Building a minibinder against FliJ: what each mutation does

The target is the flagellar protein FliJ from Desulfobulbaceae bacterium A2.

Target sequence: MKPFAMEPVLRYREQLENIAQQHLLQAMEQEAAAQARHDHLTTALATNYDALERLRREGTLVEQLLLFERHNEVLREALLLATSTLHEARDEVASRRKALLKTSQDKKVLEKLKHHQDLLYRRHLDRLERRQLDEIAVMRHHREH

Starting minibinder, the first parent: MSRREARELRRQLFGLLSTDEAPPPQFRQMARKSEEAAREYEARGTPEGRRPARVYRAVARLLYRKAA

The two are predicted to dock like this:
């Protein structure tokens, strides 16, 4: 095993990549939660609106209609906020993907250098082995003559 | 490695190491190991090791400067 001179820097870049991956996963979880809340409120608003229109057609107590109308207003306000939160979460995911790409690219620079070092070291060992075999062959020749 | 590959690698390494934050003793240790790696390439005497040796020596100079 050949020591790599910048192994501590490579390990550090691996740590940065792992942290960036964790941040991306956290952002994706936040986006999924924001998406689920947005979808829930969209469905709830549609259901409440349909119920309100049915009650208007069929007739009911004014108090009942006012309760559904107020709930509709609350859902609309919540949906506007949930839509804004969803857009922010999507932007954060995009930002974290870019950060992960940067840390991966930095790590690959060091991996490329380490690969070149390992390749040249392997060639060096092969040359040494060949030289030893040639030396043995020369000693056998001298002994026989 | 080609001349272009060595220049690109040196540039990329300098960018990375310039932003690194580590205790000065760690930079000095990496600098010494980088010089050792350069000397090993030079001792082998092969043409293929000349550019890697120059890259390692340049990196060692940067790391010593950051350790100062």
């Amino acid at each position: 095993m050949k020591p790599f001179a910048m192994e501590p820097v490579l390990r550090y870049r691996e740590q940065l990549e792992n942290i960036a991956q964790q941040h991306l996963l956290q952002a994706m979880e936040q986006e999924a939660a924001a998406q689920a809340r947005h979808d829930h409120l969209t469905t709830a608003l549609a259901t409440n609106y349909d119920a309100l229109e049915r009650l208007r057609r069929e007739g009911t107590l004014v108090e009942q209609l006012l309760l559904f109308e107020r709930h509709n207003e609350v859902l609309r306000e919540a949906l506007l906020l949930a839509t804004s939160t969803l857009h922010e979460a999507r932007d954060e995911v995009a930002s974290r993907r870019k950060a992960l790409l940067k840390t991966s690219q930095d790590k690959k620079v060091l991996e490329k250098l380490k690969h070149h070092q390992d390749l040249l070291y392997r060639r060096h060992l092969d040359r040494l082995e060949r030289r030893q075999l040639d030396e043995i062959a020369v000693m056998r020749h001298h002994r026989e003559h | 490695m080609s001349r272009r590959e060595a220049r690109e690698l040196r540039r990329q390494l300098f960018g990375l190491l310039s932003t690194d934050e580590a205790p000065p003793p760690q930079f000095r240790q990496m600098a010494r190991k980088s010089e050792e790696a350069a000397r090993e390439y030079e001792a082998r005497g092969t043409p293929e090791g000349r550019r890697p040796a120059r890259v390692y020596r340049a990196v060692a100079r940067l790391l010593y400067r950051k350790a100062a």

Every structure and every ranking here is computed; nobody has measured binding for any of these designs, so the outcomes are predictions.

The first variant carries Leu13→Pro/Arg44→Lys, and it is inferior by the score to the parent. In the parent, Leu13 sits in helix 1 against the target's Val109 and Leu113, while Arg44 in helix 2 lies against Tyr121 and His124, with its charge close to the like charge of Lys2. The variant's complex is not modelled confidently, so its contacts can't be read. Proline is a poor fit inside a helix, which may be part of the reason, but the two mutations are not separated here.

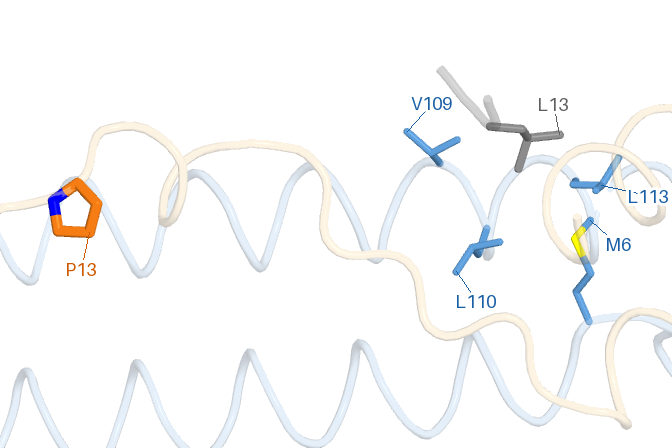
Leu13→Pro laid onto the earlier design's pose, with the old side chain in gray, the new one in orange and the target's Met6, Val109, Leu110 and Leu113 in blue. These views use one predicted model apiece and draw its polar contacts as dashes; the discussion ignores those that don't recur across predictions.

Next comes Leu9→Pro/Gly49→Ala, a variant that is far inferior by the score. Leu9 is a helix 1 residue resting on the target's Leu113; Gly49, in helix 3, has no steady contact with the target. Again the model gives no trustworthy placement. Proline can't supply the backbone hydrogen bond that a helix normally uses, so a disturbed helix 1 is a likely cause, though the alanine came along too.

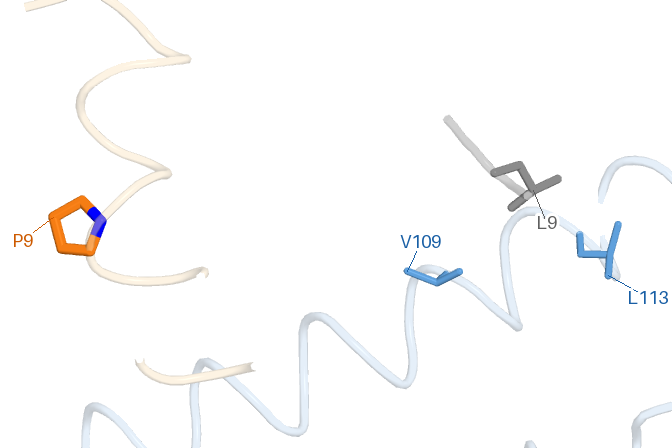
Leu9→Pro laid onto the earlier design's pose, near the target's Val109 and Leu113.

Val59→Leu is a single mutation in helix 3, and this variant is superior by the score. Val59 touches the target's Met6; Leu59 lets go of it and only grazes Leu113. Elsewhere, the binder's Leu63 takes up Met6, and Leu13 adds Leu110. The larger nonpolar side chain may favor this rearrangement, since its own contacts do not grow. Leu59 is carried forward in the new parent.

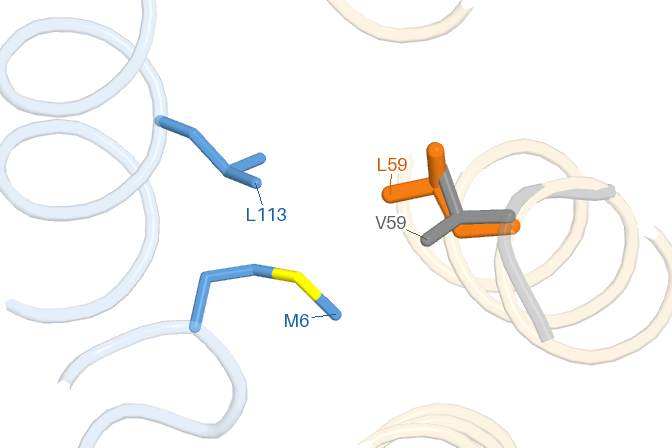
Val59→Leu, with the target's Met6 and Leu113.

Gln26→Leu/Glu48→His/Tyr56→Met makes a triple variant, far inferior by the score. In the parent, Gln26 in helix 2 lightly meets the target's Pro8. Glu48 and Tyr56 are both in helix 3: the first lies on Leu120 and forms salt bridges with Arg123 and Arg127, and the second covers Leu113 and hydrogen-bonds to Gln117. No reliable pose emerges for the variant. Methionine can't replace tyrosine's hydroxyl, and histidine lacks glutamate's firm negative charge, so lost polar pairing is a plausible reason, with the blame unassigned among the three.

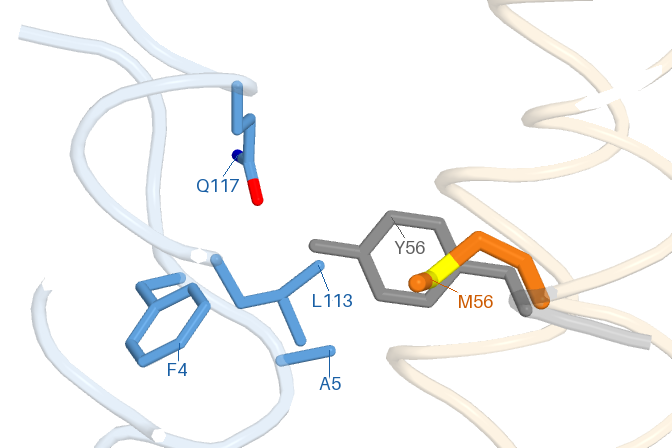
Tyr56→Met laid onto the earlier design's pose, with the target's Phe4, Ala5, Leu113 and Gln117.

The variant Leu16→His/Asp20→Arg/Glu48→Gln is also far inferior by the score. Leu16, in helix 1, sits against the target's Asp106 and Val109, and its backbone hydrogen-bonds to Arg13. Asp20, in the loop after that helix, forms a salt bridge with the same Arg13, and Glu48 pairs with Arg123 and Arg127. The new complex is not confidently placed. Asp20→Arg puts a positive charge where a negative one met an arginine, and Glu48→Gln removes another negative charge; together these probably hurt, but no single mutation can be held responsible.

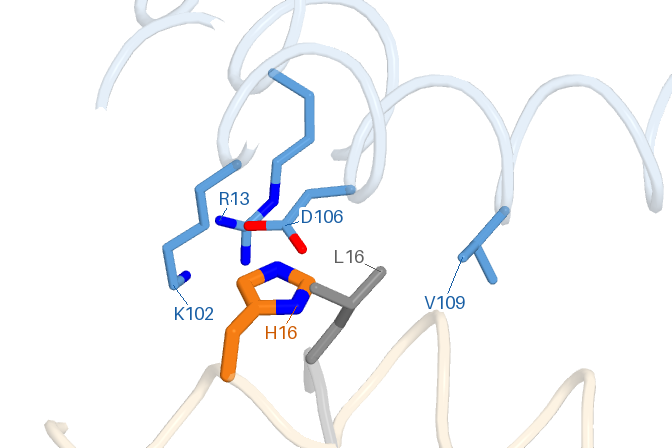
Leu16→His laid onto the earlier design's pose, with the target's Arg13, Lys102, Asp106 and Val109.

With Gln12→Arg/Thr19→Glu/Asp20→His, the variant is far superior by the score. All three positions lie in or just after helix 1. Arg12 keeps Gln12's contact with the target's Val109, despite a like charge near Lys112. Thr19 had no steady contact, whereas Glu19 forms a salt bridge with Arg13, taking over the role of Asp20. His20 now lies against Val9 and Tyr12. Met30 gains Met6, and Pro52 loses Leu120. The likely benefit is that the charge pair is kept while position 20 is freed for an aromatic ring, but the gain belongs to the set. All three mutations pass into the new parent.

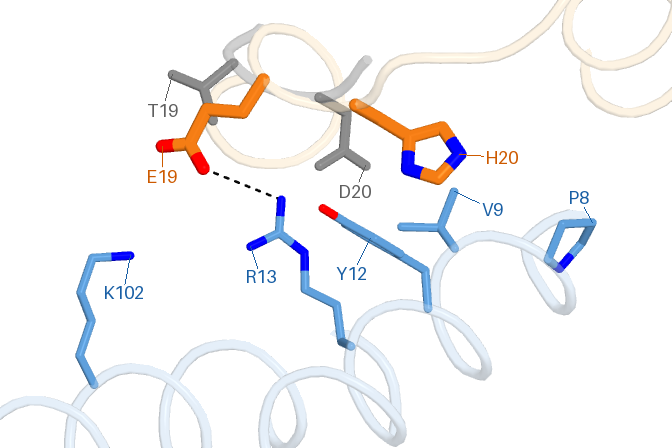
Asp20→His and Thr19→Glu, with the target's Pro8, Val9, Tyr12, Arg13 and Lys102.

The variant Leu16→Met/Tyr41→Phe is inferior by the score. Met16 repeats the contacts of Leu16 in helix 1, with Arg13, Asp106, Val109 and Leu110 of the target. Phe41, in helix 2, keeps Leu120 and adds Gln117, and Arg12 gains a salt bridge with Asp106. Against that, the binder's Met30 and Leu63 both lose Met6. The contacts at the mutated positions don't explain the drop; the losses around Met6 may contribute.

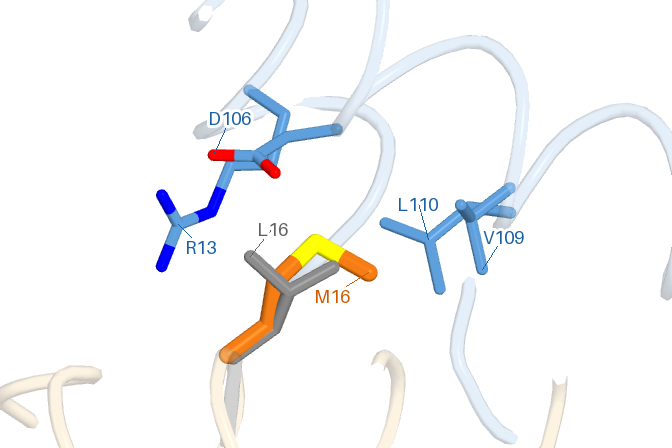
Leu16→Met, with the target's Arg13, Asp106, Val109 and Leu110.

Glu19→Asp/His20→Ile/Met30→Trp gives a variant far inferior by the score. The parent has Glu19 paired with the target's Arg13, His20 against Val9 and Tyr12, and Met30, in helix 2, among Met6, Pro8 and Val9. With the mutations, no dependable pose is found. Tryptophan is much bulkier than methionine and may not fit that contact, yet the shorter acid and the loss of the histidine ring are equally open suspects.

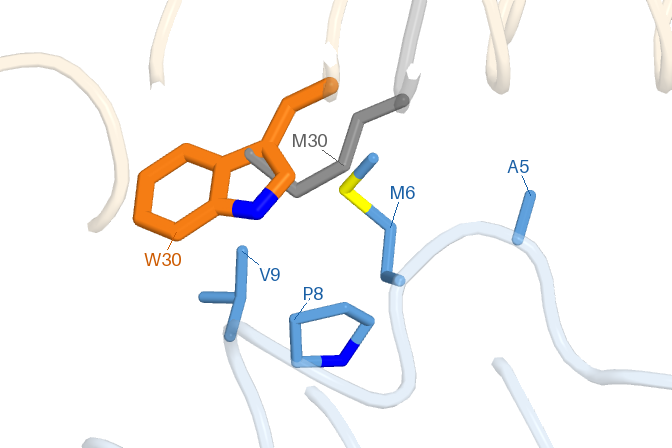
Met30→Trp, with the target's Ala5, Met6, Pro8 and Val9.

Gln26→Glu/Glu48→Asp/Leu63→Ala leaves the variant level with the parent by the score. Glu26 still touches the target's Pro8. Asp48 stays on Leu120 and holds its salt bridge with Arg127, but loses the one with Arg123, as might be expected of a shorter acid. Ala63, in helix 3, no longer reaches Met6, and Leu17 loses Val9, while Pro52 regains Leu120. Overall the changes seem to balance. The parent is kept.

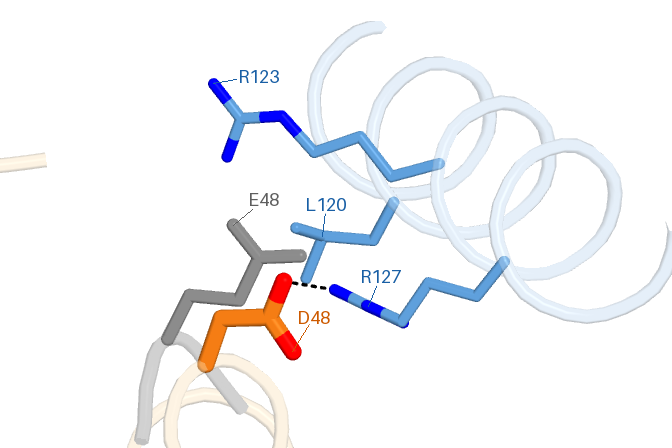
Glu48→Asp, with the target's Leu120, Arg123 and Arg127.

A variant with His20→Arg/Arg44→Gln/Pro52→Leu follows, and it is inferior by the score. Arg20 has no steady contact, so Val9 and Tyr12 of the target lose their histidine partner. Gln44 keeps His124 but not Tyr121. Leu52, in helix 3, touches Gln117 and Leu120 more fully than proline did. Glu19 adds a salt bridge with Lys102, though it also comes near the like-charged Asp106, and Glu48 loses its bridge with Arg127. The lost ring at position 20 is a reasonable partial explanation, as a positive side chain has little to gain near Arg13.

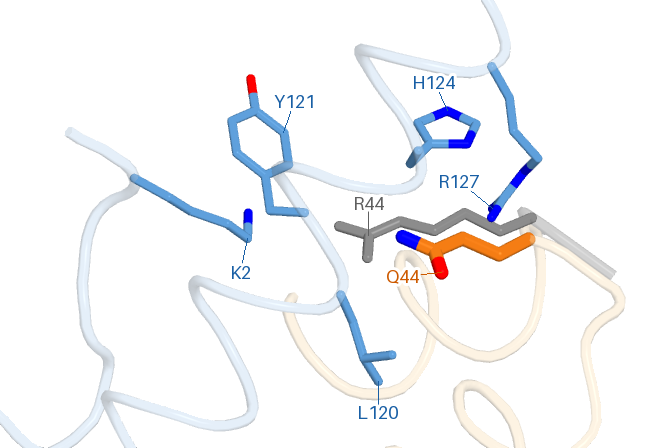
Arg44→Gln, with the target's Lys2, Leu120, Tyr121, His124 and Arg127.

Gly15→Arg, alone in helix 1, is level with the parent by the score. Neither glycine nor arginine has a steady contact with the target, which probably explains the small effect. The backbone hydrogen bond from Leu16 to Arg13 and the contact of Met30 with Met6 both disappear from the model, without a visible cost in the ranking. The parent keeps Gly15.

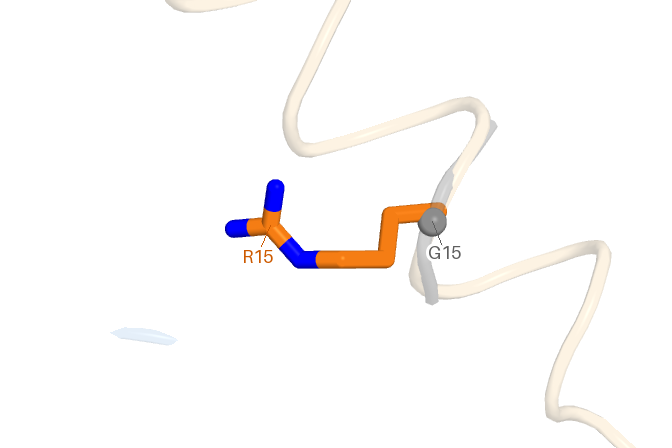
Gly15→Arg, with no target residue close enough to be drawn.

Leu13→Pro now appears by itself, and the variant is far inferior by the score. In this parent, Leu13 lies against the target's Val109, Leu110 and Leu113; with proline, the pose is no longer confident. Since nothing else changes, the drop belongs to this mutation. Proline both breaks the helix's hydrogen-bonding pattern and offers a smaller nonpolar surface, so either effect may contribute.

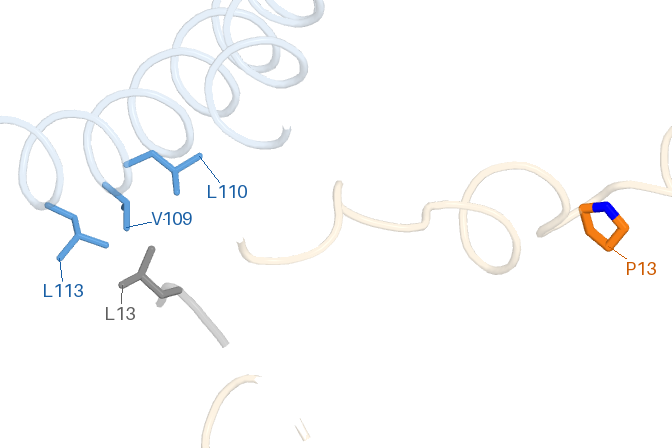
Leu13→Pro laid onto the earlier design's pose, with the target's Val109, Leu110 and Leu113.

Glu19→Pro/Pro52→Val yields a variant far inferior by the score. Glu19, near the end of helix 1, holds the salt bridge to the target's Arg13, while Pro52 only brushes His116 and Leu120. The complex can't be placed with confidence. Proline has no charge to offer Arg13, which makes position 19 the likelier source of the harm, though the pair was not split.

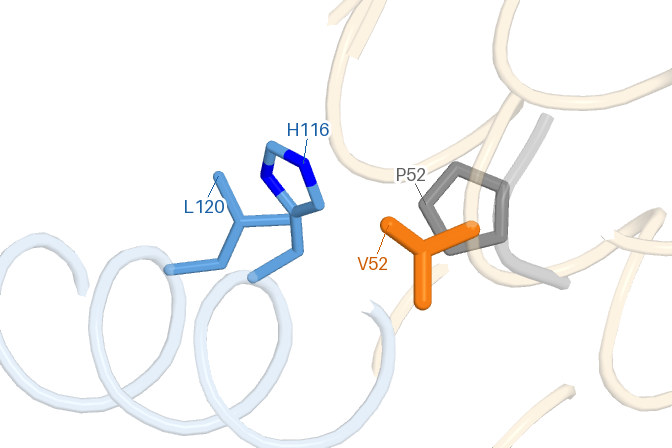
Pro52→Val, with the target's His116 and Leu120.

Leu9→Phe/Leu59→Val is a variant superior by the score. Phe9 keeps both of Leu9's partners on the target, Val109 and Leu113. Val59 restores the starting residue and its contact with Met6, which Tyr56 now touches too. Some contacts go: Met1 with His116, Leu13 with Leu110, and the Leu16 backbone hydrogen bond to Arg13. Phenylalanine's larger nonpolar surface may help, but its share can't be separated from valine's. Phe9 and Val59 are carried forward.

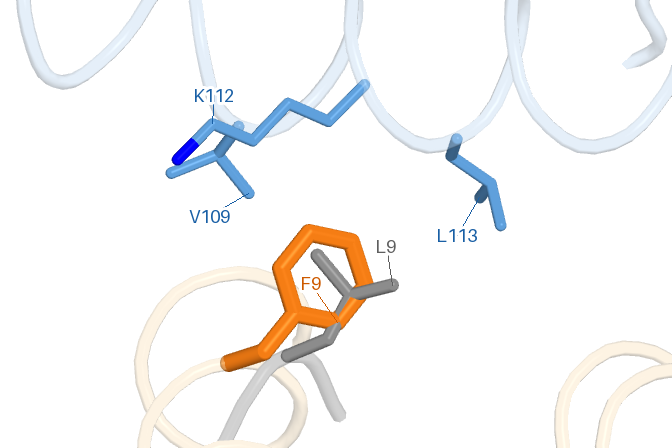
Leu9→Phe, with the target's Val109, Lys112 and Leu113.

In the variant Phe9→Ile/Glu48→Thr, the result is inferior by the score. Ile9 only skims the target's Val109 and loses Leu113. Thr48 gives up Leu120 and both salt bridges, leaving a faint touch on His116. Arg44 also loses Tyr121 and His124, whereas Leu13 gains Met6 and Leu110. A smaller side chain at 9 and a missing charge at 48 both fit the drop.

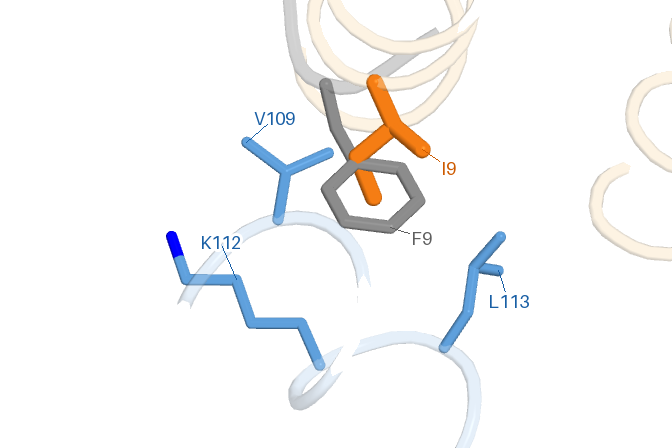
Phe9→Ile, with the target's Val109, Lys112 and Leu113.

Phe9→Tyr/Leu13→Ala/Glu48→Ile forms a variant far inferior by the score. Tyr9 holds Val109 and swaps Leu113 for Lys112. Ala13 leaves Val109 and Leu113 and meets Met6 instead. Ile48 touches Leu120, Arg123 and His124, but can form no salt bridge. Helix 2 also loses contacts from Gln26, Met30 and Lys33 to Pro8, Val9 and Ala5. The uncharged Ile48 facing arginines is one probable cost, among three changes made together.

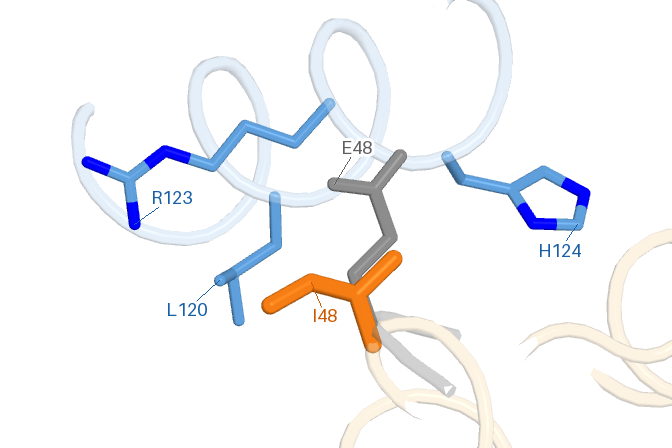
Glu48→Ile, with the old binder laid onto the new pose, beside the target's Leu120, Arg123 and His124.

The variant Leu13→Met/Lys33→Phe is far inferior by the score. Leu13 covers the target's Val109 and Leu113, and Lys33, in helix 2, lies along Ala5. The variant has no confidently modelled pose. Methionine is nonpolar like leucine, so polarity does not explain a fault at 13; phenylalanine's bulk beside Ala5 may matter, but the model can't settle it.

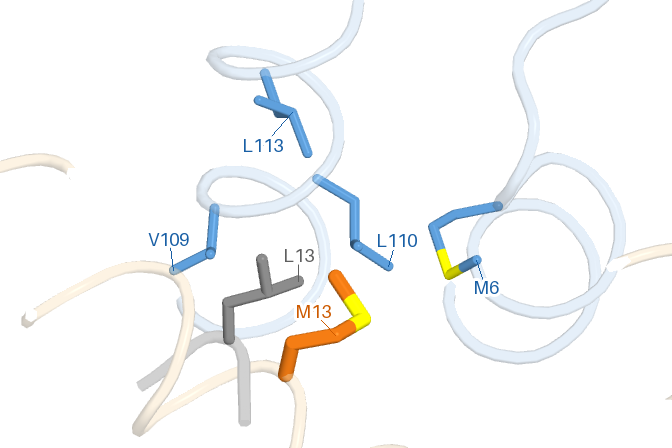
Leu13→Met, with the target's Met6, Val109, Leu110 and Leu113.

Leu16→Gln, a single mutation, is inferior by the score. Gln16 gains hydrogen bonds to Arg13 and to the backbone of Asp106, but drops the contact with Val109 that Leu16 makes. Tyr56 loses Met6 as well. The new polar contacts evidently don't repay the change in this prediction, perhaps because a polar side chain replaces a nonpolar one beside Val109.

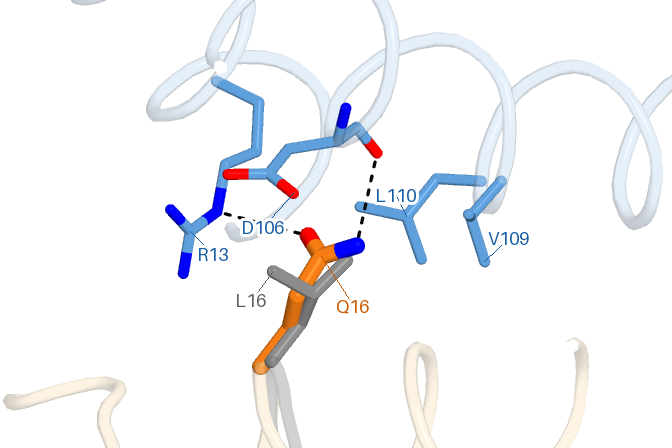
Leu16→Gln, with the target's Arg13, Asp106, Val109 and Leu110.

The overall best is therefore the parent set by Leu9→Phe/Leu59→Val. It differs from the starting design by Leu9→Phe, Gln12→Arg, Thr19→Glu and Asp20→His, is far superior to it by the score, and has a confidently predicted interface.

Final design: MSRREAREFRRRLFGLLSEHEAPPPQFRQMARKSEEAAREYEARGTPEGRRPARVYRAVARLLYRKAA

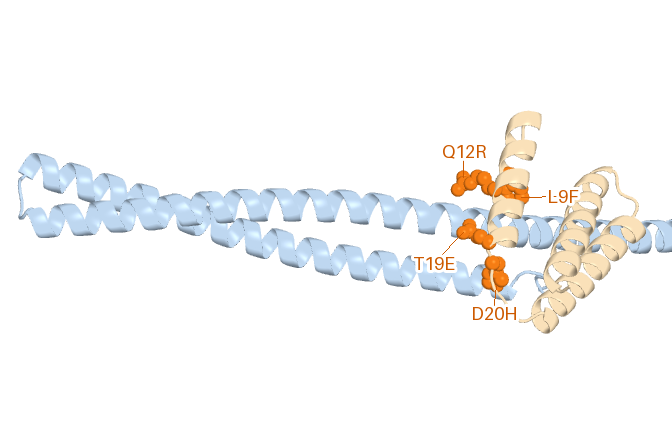
The whole final complex, with the target in pale blue, the binder in pale orange and the side chains that differ from the start as orange spheres.

Taken together, the predictions favor a nonpolar face on helix 1 of the binder, set against the target's Val109 and Leu113. Position 13 is best left as leucine: proline alone is strongly unfavorable, and alanine and methionine appear only in losing combinations. Position 16 also favors leucine, since glutamine alone loses ground despite its hydrogen bonds. At position 9, a large nonpolar side chain suits, with phenylalanine in the best design; isoleucine, tyrosine and proline all come in weaker combinations.

At the end of that helix, the target's Arg13 wants an acid. Glu19 with His20 beside it, against Val9 and Tyr12, is the favored arrangement, though its gain was shared with Arg12. In helix 3, Glu48 answers Arg123 and Arg127. Aspartate there belongs to a level variant, while every variant with an uncharged residue or histidine at 48 ranks lower, always alongside other mutations. Tyr56, which joins a nonpolar contact to Leu113 with a hydrogen bond to Gln117, is worth keeping, on the thinner evidence of one triple variant.

Around Met6, position 59 accepts valine or leucine, and their order is unsettled. In helix 2, Met30, Lys33 and Arg44 are sensibly retained, as their replacements occur only in losing combinations. Position 15, away from the target, tolerates arginine. What to avoid is clearest for proline within helix 1, and likely also for positive charge facing Arg13 and for loss of the acid at 48.